Mutating a nanobody against a Lysobacter HARE-type domain

The target is an HTH HARE-type domain-containing protein from Lysobacter arseniciresistens, possibly just one domain of it: MGQPPTIQQRVVDIATALVKKRPDGARFIDIELAVLKVMPDINRNTLRGALNRFGNNLPQGIIRPARGLYVTPDAWAKRDKTKPVPWRVDRQREK

The starting design is a 113-residue nanobody, numbered sequentially rather than by an antibody scheme: QVQLVESGGGLVQPGRSLRLSCAASGYLFRILDLAWYRQAPGKQRELVASIRDDGSTNYADSVKGRFTISRDNGKNTVYLQMNSLKPEDTAVYYCNVSDTDYWGQGTQVTVSS

Modelled complex:
């Protein structure tokens, strides 16, 4: 049975494609904007919920080495280590 | 999942033109970077042209000025306009989502008298 992908699956697919094509990874806002480019009419609360679930259940091949930064393990290993991590959480943050 | 289907190949005389099309399935097209590669018998596959989701392009030196890559986001399609074809352009042309294993099946272009 060929069911269309759920909104959650579409968000996961979009985020995964974006992260994998970026050598420096993707930030939360980049993923959000990519989803809006593909699904401009998505309800904002639905979008934020789907992105939160993506972050809590990362697909194989994606890691989150810092809050709001999503990258492949290979890209993370090959990163310019002379640069600071773009987003670092020194404490727990509510968001 | 992305599926790619190339079309538009054929047998043409030198100096003529062909337009290749690559139709992509699925809803991800708008954020994908796509490329055309070619492979002649006995040779390694080589990049011909690429186009990013923002429309920026890159070309192999051997085709600059003769080939044009473009995209139509409304039709989920990437094109390769090939002008002033030469016998050395003879190859199977493949469409590819850049930096991935998503490849089409290829379309044959043969430039011969």
């Amino acid at each position: 049975m060929g069911q269309p992908p759920t909104i959650q699956q579409r968000v996961v697919d979009i985020a995964t494609a974006l992260v994998k094509k970026r050598p420096d990874g993707a930030r939360f806002i980049d993923i959000e904007l990519a989803v809006l480019k593909v699904m401009p009419d998505i309800n904002r609360n639905t979008l934020r919920g789907a992105l939160n679930r993506f972050g809590n259940n990362l697909p194989q091949g994606i890691i989150r080495p810092a809050r709001g930064l999503y990258v492949t393990p290979d890209a993370w290993a090959k990163r310019d280590k002379t640069k600071p991590v773009p987003w670092r959480v020194d404490r727990q943050r509510e968001k | 999942q992305v599926q790619l289907v190339e079309s538009g190949g054929g047998l043409v005389q030198p100096g003529r033109s062909l337009r290749l099309s690559c139709a992509a399935s699925g809803y991800l097209f708008r954020i994908l970077d796509l490329a055309w590669y070619r492979q002649a018998p006995g040779k390694q596959r080589e990049l011909v042209a690429s186009i990013r989701d923002d429309g920026s392009t890159n070309y192999a030196d051997s085709v600059k000025g003769r080939f044009t890559i473009s995209r139509d986001n409304g039709k989920n399609t990437v094109y390769l306009q090939m002008n002033s074809l030469k016998p050395e352009d003879t190859a199977v042309y493949y469409c590819n989502v850049s930096d991935t294993d998503y490849w089409g099946q290829g379309t044959q272009v043969t430039v011969s008298s």

The nanobody sits against the target's helices, mainly through its CDR1 loop. Its Y27 lies on target P5, R10, D13 and V38 and hydrogen-bonds to D13. Its L28 rests on target D13 and I14, and R30 on K37. Binder I31 touches target I14 and A34, with a backbone hydrogen bond to K21. Binder D33 forms a salt bridge with target K21, while D53 in CDR2 pairs with both K21 and K37.

All structures and binding outcomes here are computed predictions, and none has been measured. Each design mutates the parent sequence, meaning the best so far, and is compared with it.

The first design combines Y27W, L28I and I31M, and is predicted to weaken binding greatly. No reliable pose emerges. All three side chains stay hydrophobic but change shape, so greasiness alone may not be enough around target I14 and V38. The parent sequence stays.

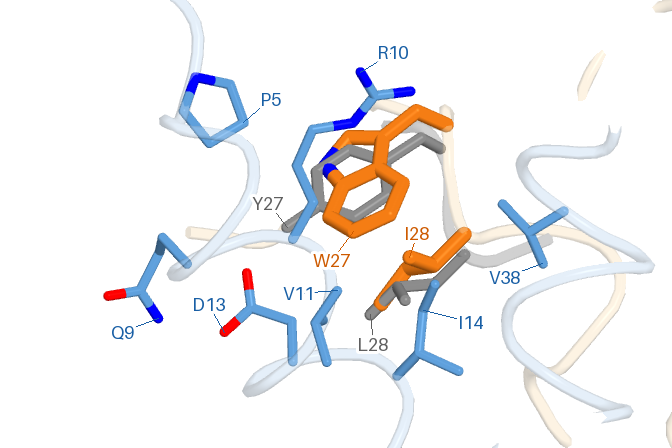
Y27W and L28I near target R10, D13, I14 and V38, with old side chains gray, new ones orange and target residues blue. Only one of the repeated predictions is pictured each time, with dashes for its possible hydrogen bonds; the discussion ignores those that don't recur across predictions.

R30L with D99R is predicted to improve binding. Binder L30 keeps arginine's contact with target K37 and adds a backbone hydrogen bond to it, plausibly helped by the removal of a positive charge beside a lysine. In CDR3, R99 reaches target K21, whereas D99 had no stable contact. Either mutation could be responsible, and both enter the parent sequence.

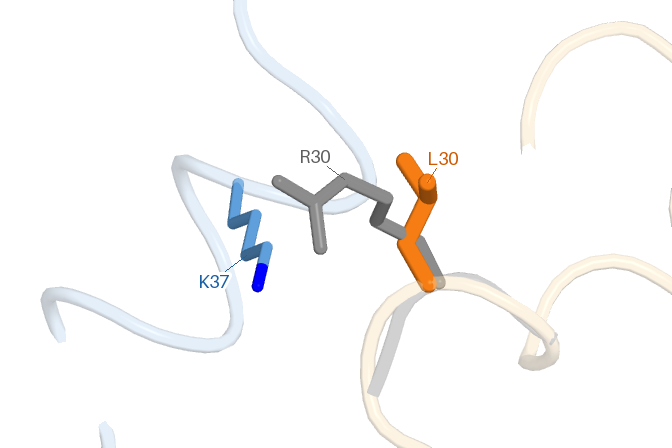
R30L beside target K37.

Next come Y27E, L32W and R52T, a set that is superior by the score. Binder E27 gives up tyrosine's hydrogen bond to target D13, but forms a salt bridge with R10 and touches V38. W32 only grazes target A17, and position 52 makes no lasting contact before or after. Meanwhile, binder I31 gains contacts with target A17 and L18. The new charge pair and fuller packing are likely contributors, and all three mutations carry forward.

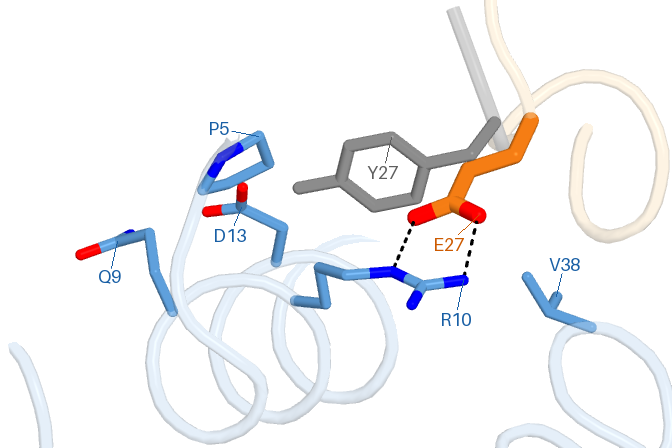
Y27E among target P5, R10, D13 and V38.

Combining E27D, L28Q and D53V is predicted to impair binding severely, and leaves no dependable pose. Aspartate may be too short to reach target R10, glutamine puts a polar group by I14, and valine cannot form salt bridges with K21 and K37. The parent sequence is kept.

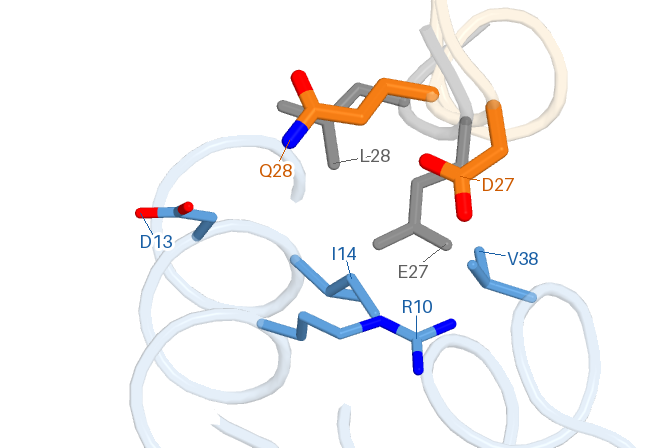
L28Q and E27D laid onto the parent pose, near target R10, D13, I14 and V38.

With L28V, L30Y and D33H, predicted binding is much weaker, and the set is dropped. The complex cannot be placed with confidence. Valine shortens the side chain resting on target I14, tyrosine adds bulk by K37 and V38, and histidine removes a negative partner for K21. Any of these could matter.

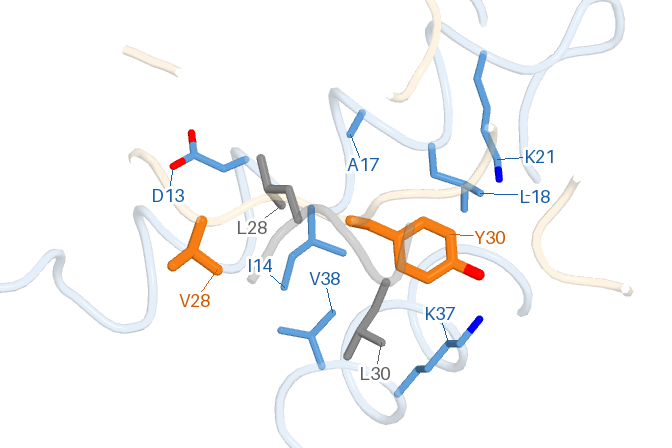
L30Y and L28V overlaid on the parent pose, with target D13, I14, K37 and V38.

The pair E27Y and W32E is far inferior by the score and is not kept. Tyrosine recovers its original contacts at the cost of the salt bridge to target R10, and E32 only brushes A17 and K21. Binder D53 gains a backbone hydrogen bond to target K37, but I31 loses A17 and L18, and R99 loses its contact with target P23. This reverses some of the gains that arrived with E27 and W32, suggesting that one or both help seat the loop.

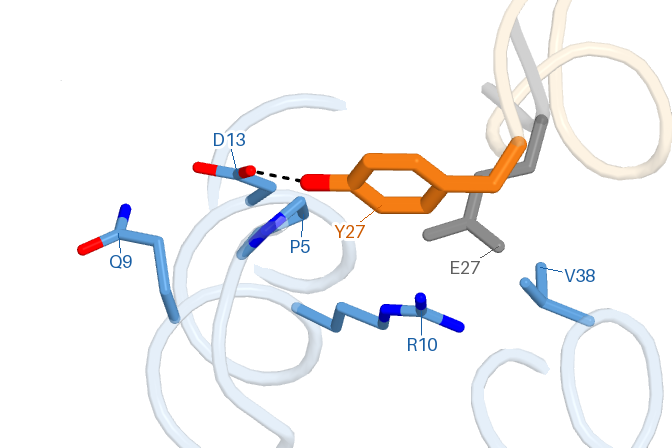
E27Y with target P5, R10, D13 and V38.

I31L, D33L and R99F together are predicted to weaken binding sharply, with no convincing pose. In the parent sequence, which stands, all three positions engage target K21: I31 by a backbone hydrogen bond, D33 by a salt bridge and R99 by a hydrogen bond to the lysine's backbone. The mutations remove the latter two polar side chains and reshape the one nestled among target I14, A17, L18, A34 and V38.

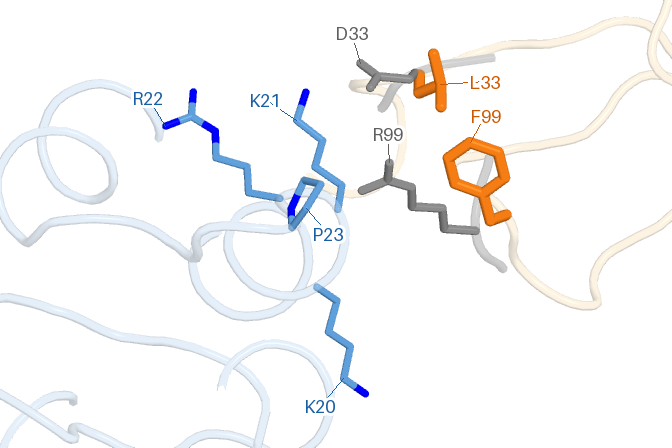
R99F and D33L superimposed on the parent pose, near target K21 and P23.

A design with E27Q, L30Y and I31W scores as greatly inferior and is set aside. Its pose is uncertain. Glutamine lacks the charge that pairs with target R10, and two large rings may crowd the surface around A34 and V38, where smaller aliphatic side chains fit.

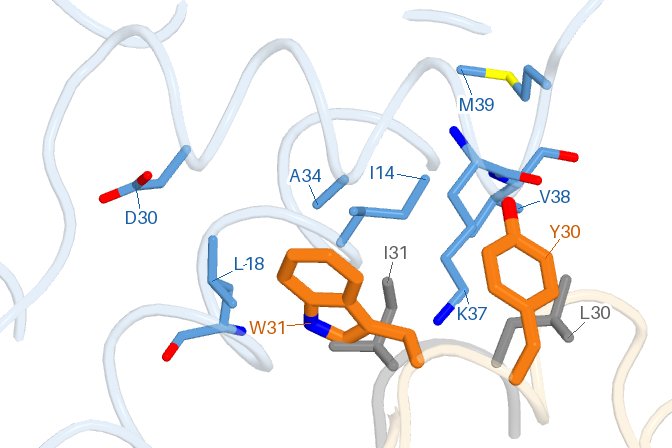
I31W and L30Y laid onto the parent pose, with target I14, L18, A34, K37 and V38.

The mutations L34M, S98L and R99G are predicted to strengthen binding. Binder positions 34 and 98 have no persistent target contact before or after, and glycine gives up R99's hold on target K21 and P23. The contacts do not explain the gain, though they suggest that R99 is dispensable. This design becomes the parent sequence.

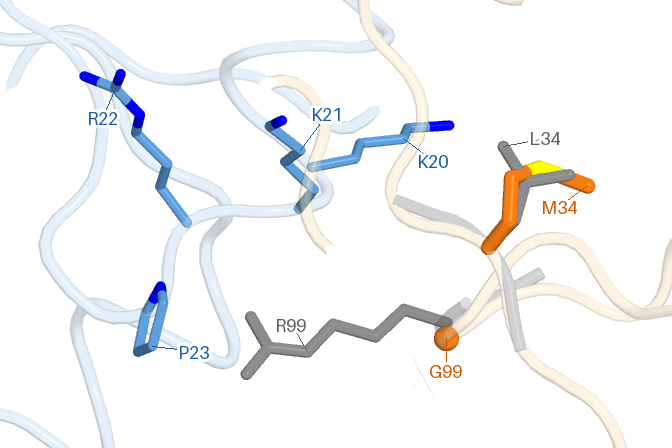
R99G and L34M, with target K20, K21, R22 and P23.

Introducing L28T, L30Y and I31Y is predicted to impair binding heavily, so the parent sequence remains. No trustworthy pose is found. Threonine offers target I14 less hydrophobic surface than leucine does, and the tyrosines may be too bulky for the neighboring patch.

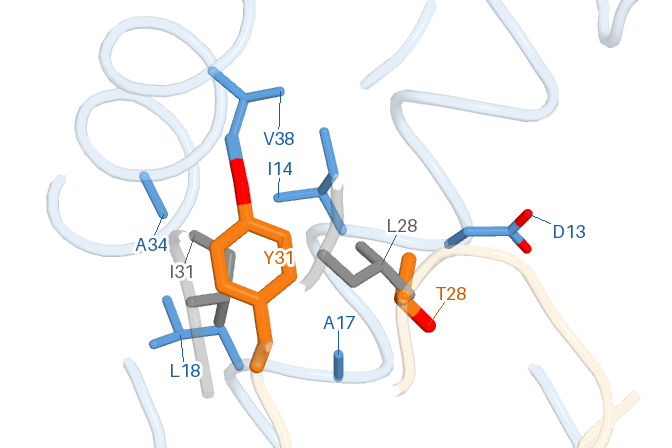
I31Y and L28T near target D13, I14, A17, L18, A34 and V38.

For L28K with D53Q, the prediction is a steep loss of binding and no settled pose, and neither is retained. Lysine might in principle pair with target D13, but it also brings a charge next to hydrophobic I14. Glutamine can hydrogen-bond, yet cannot balance the charges of target K21 and K37.

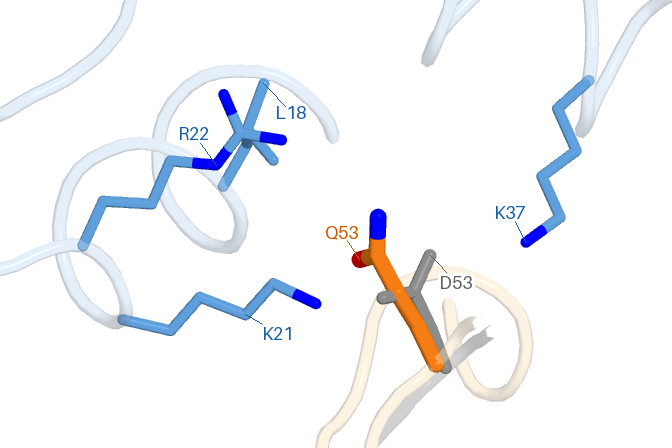
D53Q overlaid on the parent pose, near target K21 and K37.

L28D, L30M and D53A make a design that is markedly inferior by the score, and it is discarded. With no reliable pose, the reasons are conjecture. Binder D28 could be repelled by target D13, methionine swaps a branched side chain for a flexible one at V38, and alanine abandons the salt bridges to the lysines.

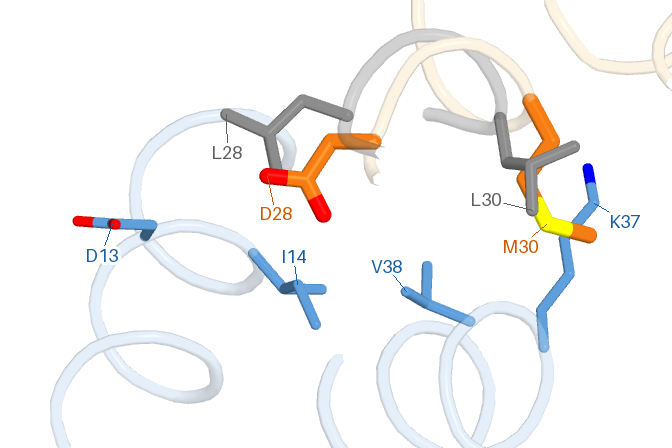
L28D and L30M placed on the parent pose, with target D13, I14, K37 and V38.

Predicted binding falls a long way with E27L, L28Y and D53S, which leave the parent sequence in place. Again the pose is unresolved. The design removes acidic partners for target R10, K21 and K37 at once, while asking the surface at D13 and I14 to accept a ring.

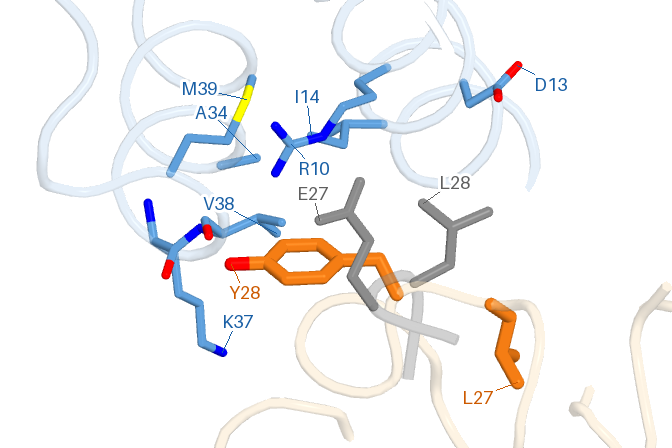
L28Y and E27L superimposed on the parent pose, near target R10, D13, I14 and V38.

E27N, I31P and D53S are expected to weaken binding drastically and are not adopted. No credible pose results. The same two acids are neutralized, and proline, which restricts the backbone and lacks an amide hydrogen, could distort the loop where it meets target K21.

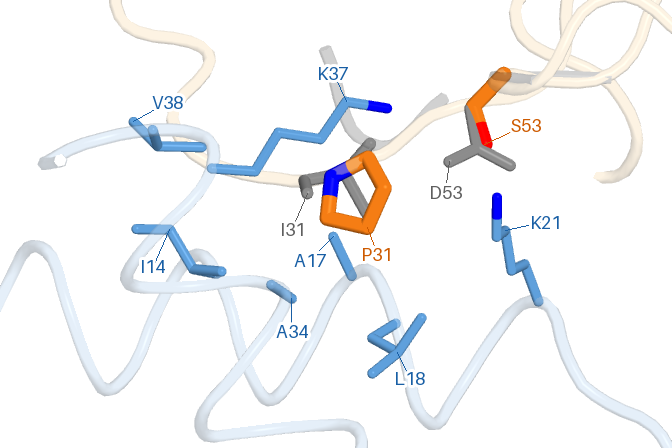
I31P and D53S laid onto the parent pose, with target I14, L18, K21, A34 and K37.

The combination of E27Y, L30A and M34I is predicted to impair binding substantially and is passed over. Tyrosine again trades the salt bridge with target R10 for its earlier contacts. Binder A30 touches target K37 but lacks leucine's backbone hydrogen bond and V38 contact, while position 34 still has no stable contact. Binder I31 slips off target L18 and V38. Both returns to Y27 thus coincide with poorer packing at I31, though neither isolates the cause.

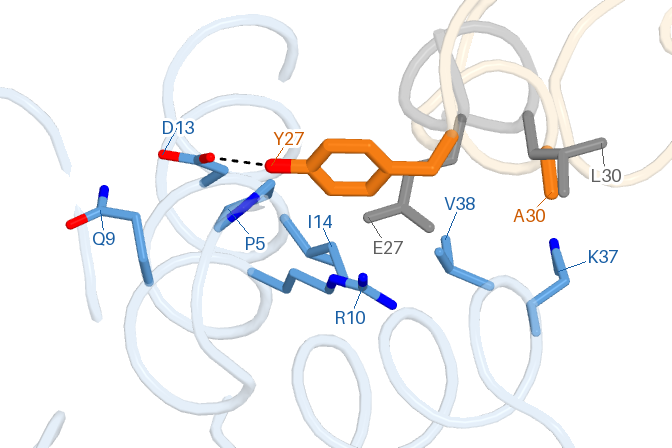
E27Y and L30A among target P5, R10, D13, K37 and V38.

With E27W, L30F and D53Y, the design is much inferior by the score and has no well-defined pose. Aromatic rings replace the acids facing target R10, K21 and K37 and the leucine against V38, probably sacrificing both charge pairing and fit. The parent sequence is unchanged.

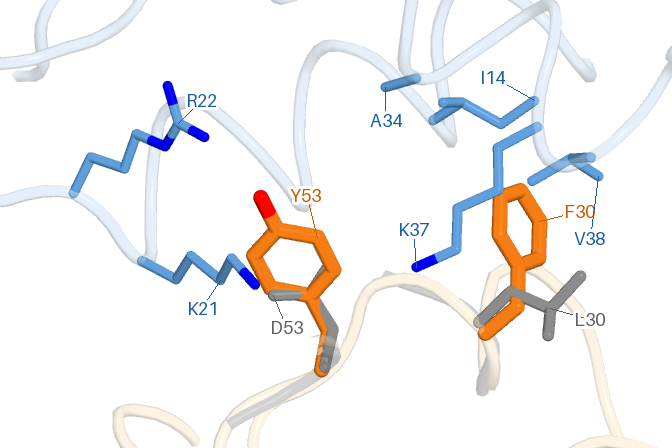
D53Y and L30F overlaid on the parent pose, near target K21, K37 and V38.

The best design overall carries Y27E, R30L, L32W, L34M, R52T, S98L and D99G. It has a confidently modelled interface and is predicted to bind far better than the start: QVQLVESGGGLVQPGRSLRLSCAASGELFLIWDMAWYRQAPGKQRELVASITDDGSTNYADSVKGRFTISRDNGKNTVYLQMNSLKPEDTAVYYCNVLGTDYWGQGTQVTVSS

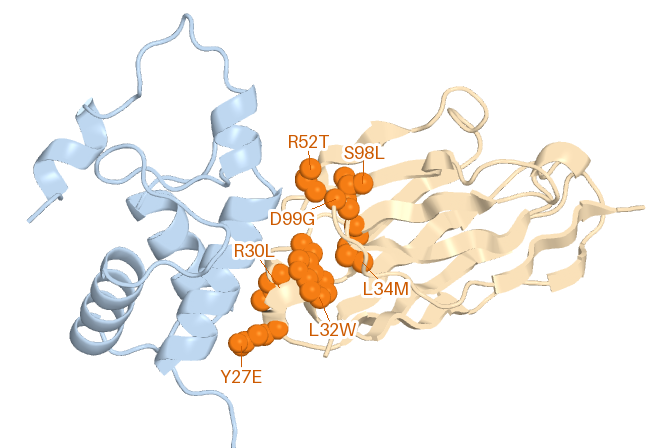
The whole final complex, with the target pale blue, the binder pale orange and side chains that differ from the start as orange spheres.

The predictions favor a binder that covers this target's hydrophobic patch with medium-sized aliphatic side chains and meets the surrounding positive charges with acids. The packing comes from binder L28 on target D13 and I14, L30 on V38, and above all I31 among I14, A17, L18, A34 and V38. Backbone hydrogen bonds link binder L30 to target K37 and I31 to K21. For charge pairing, the favored residues are glutamate at binder position 27 for target R10, aspartate at 33 for K21, and aspartate at 53 for K21 and K37. Binder W32 may help indirectly, and position 99 needs no contacting side chain.

Because mutations always come in groups, these individual preferences are inferences. Still, the predictions argue against removing the three acids, putting aromatic rings at 28, 30 or 31, or placing polar residues at 28. Even conservative swaps at L28 and I31 appear only in designs predicted to bind far more weakly.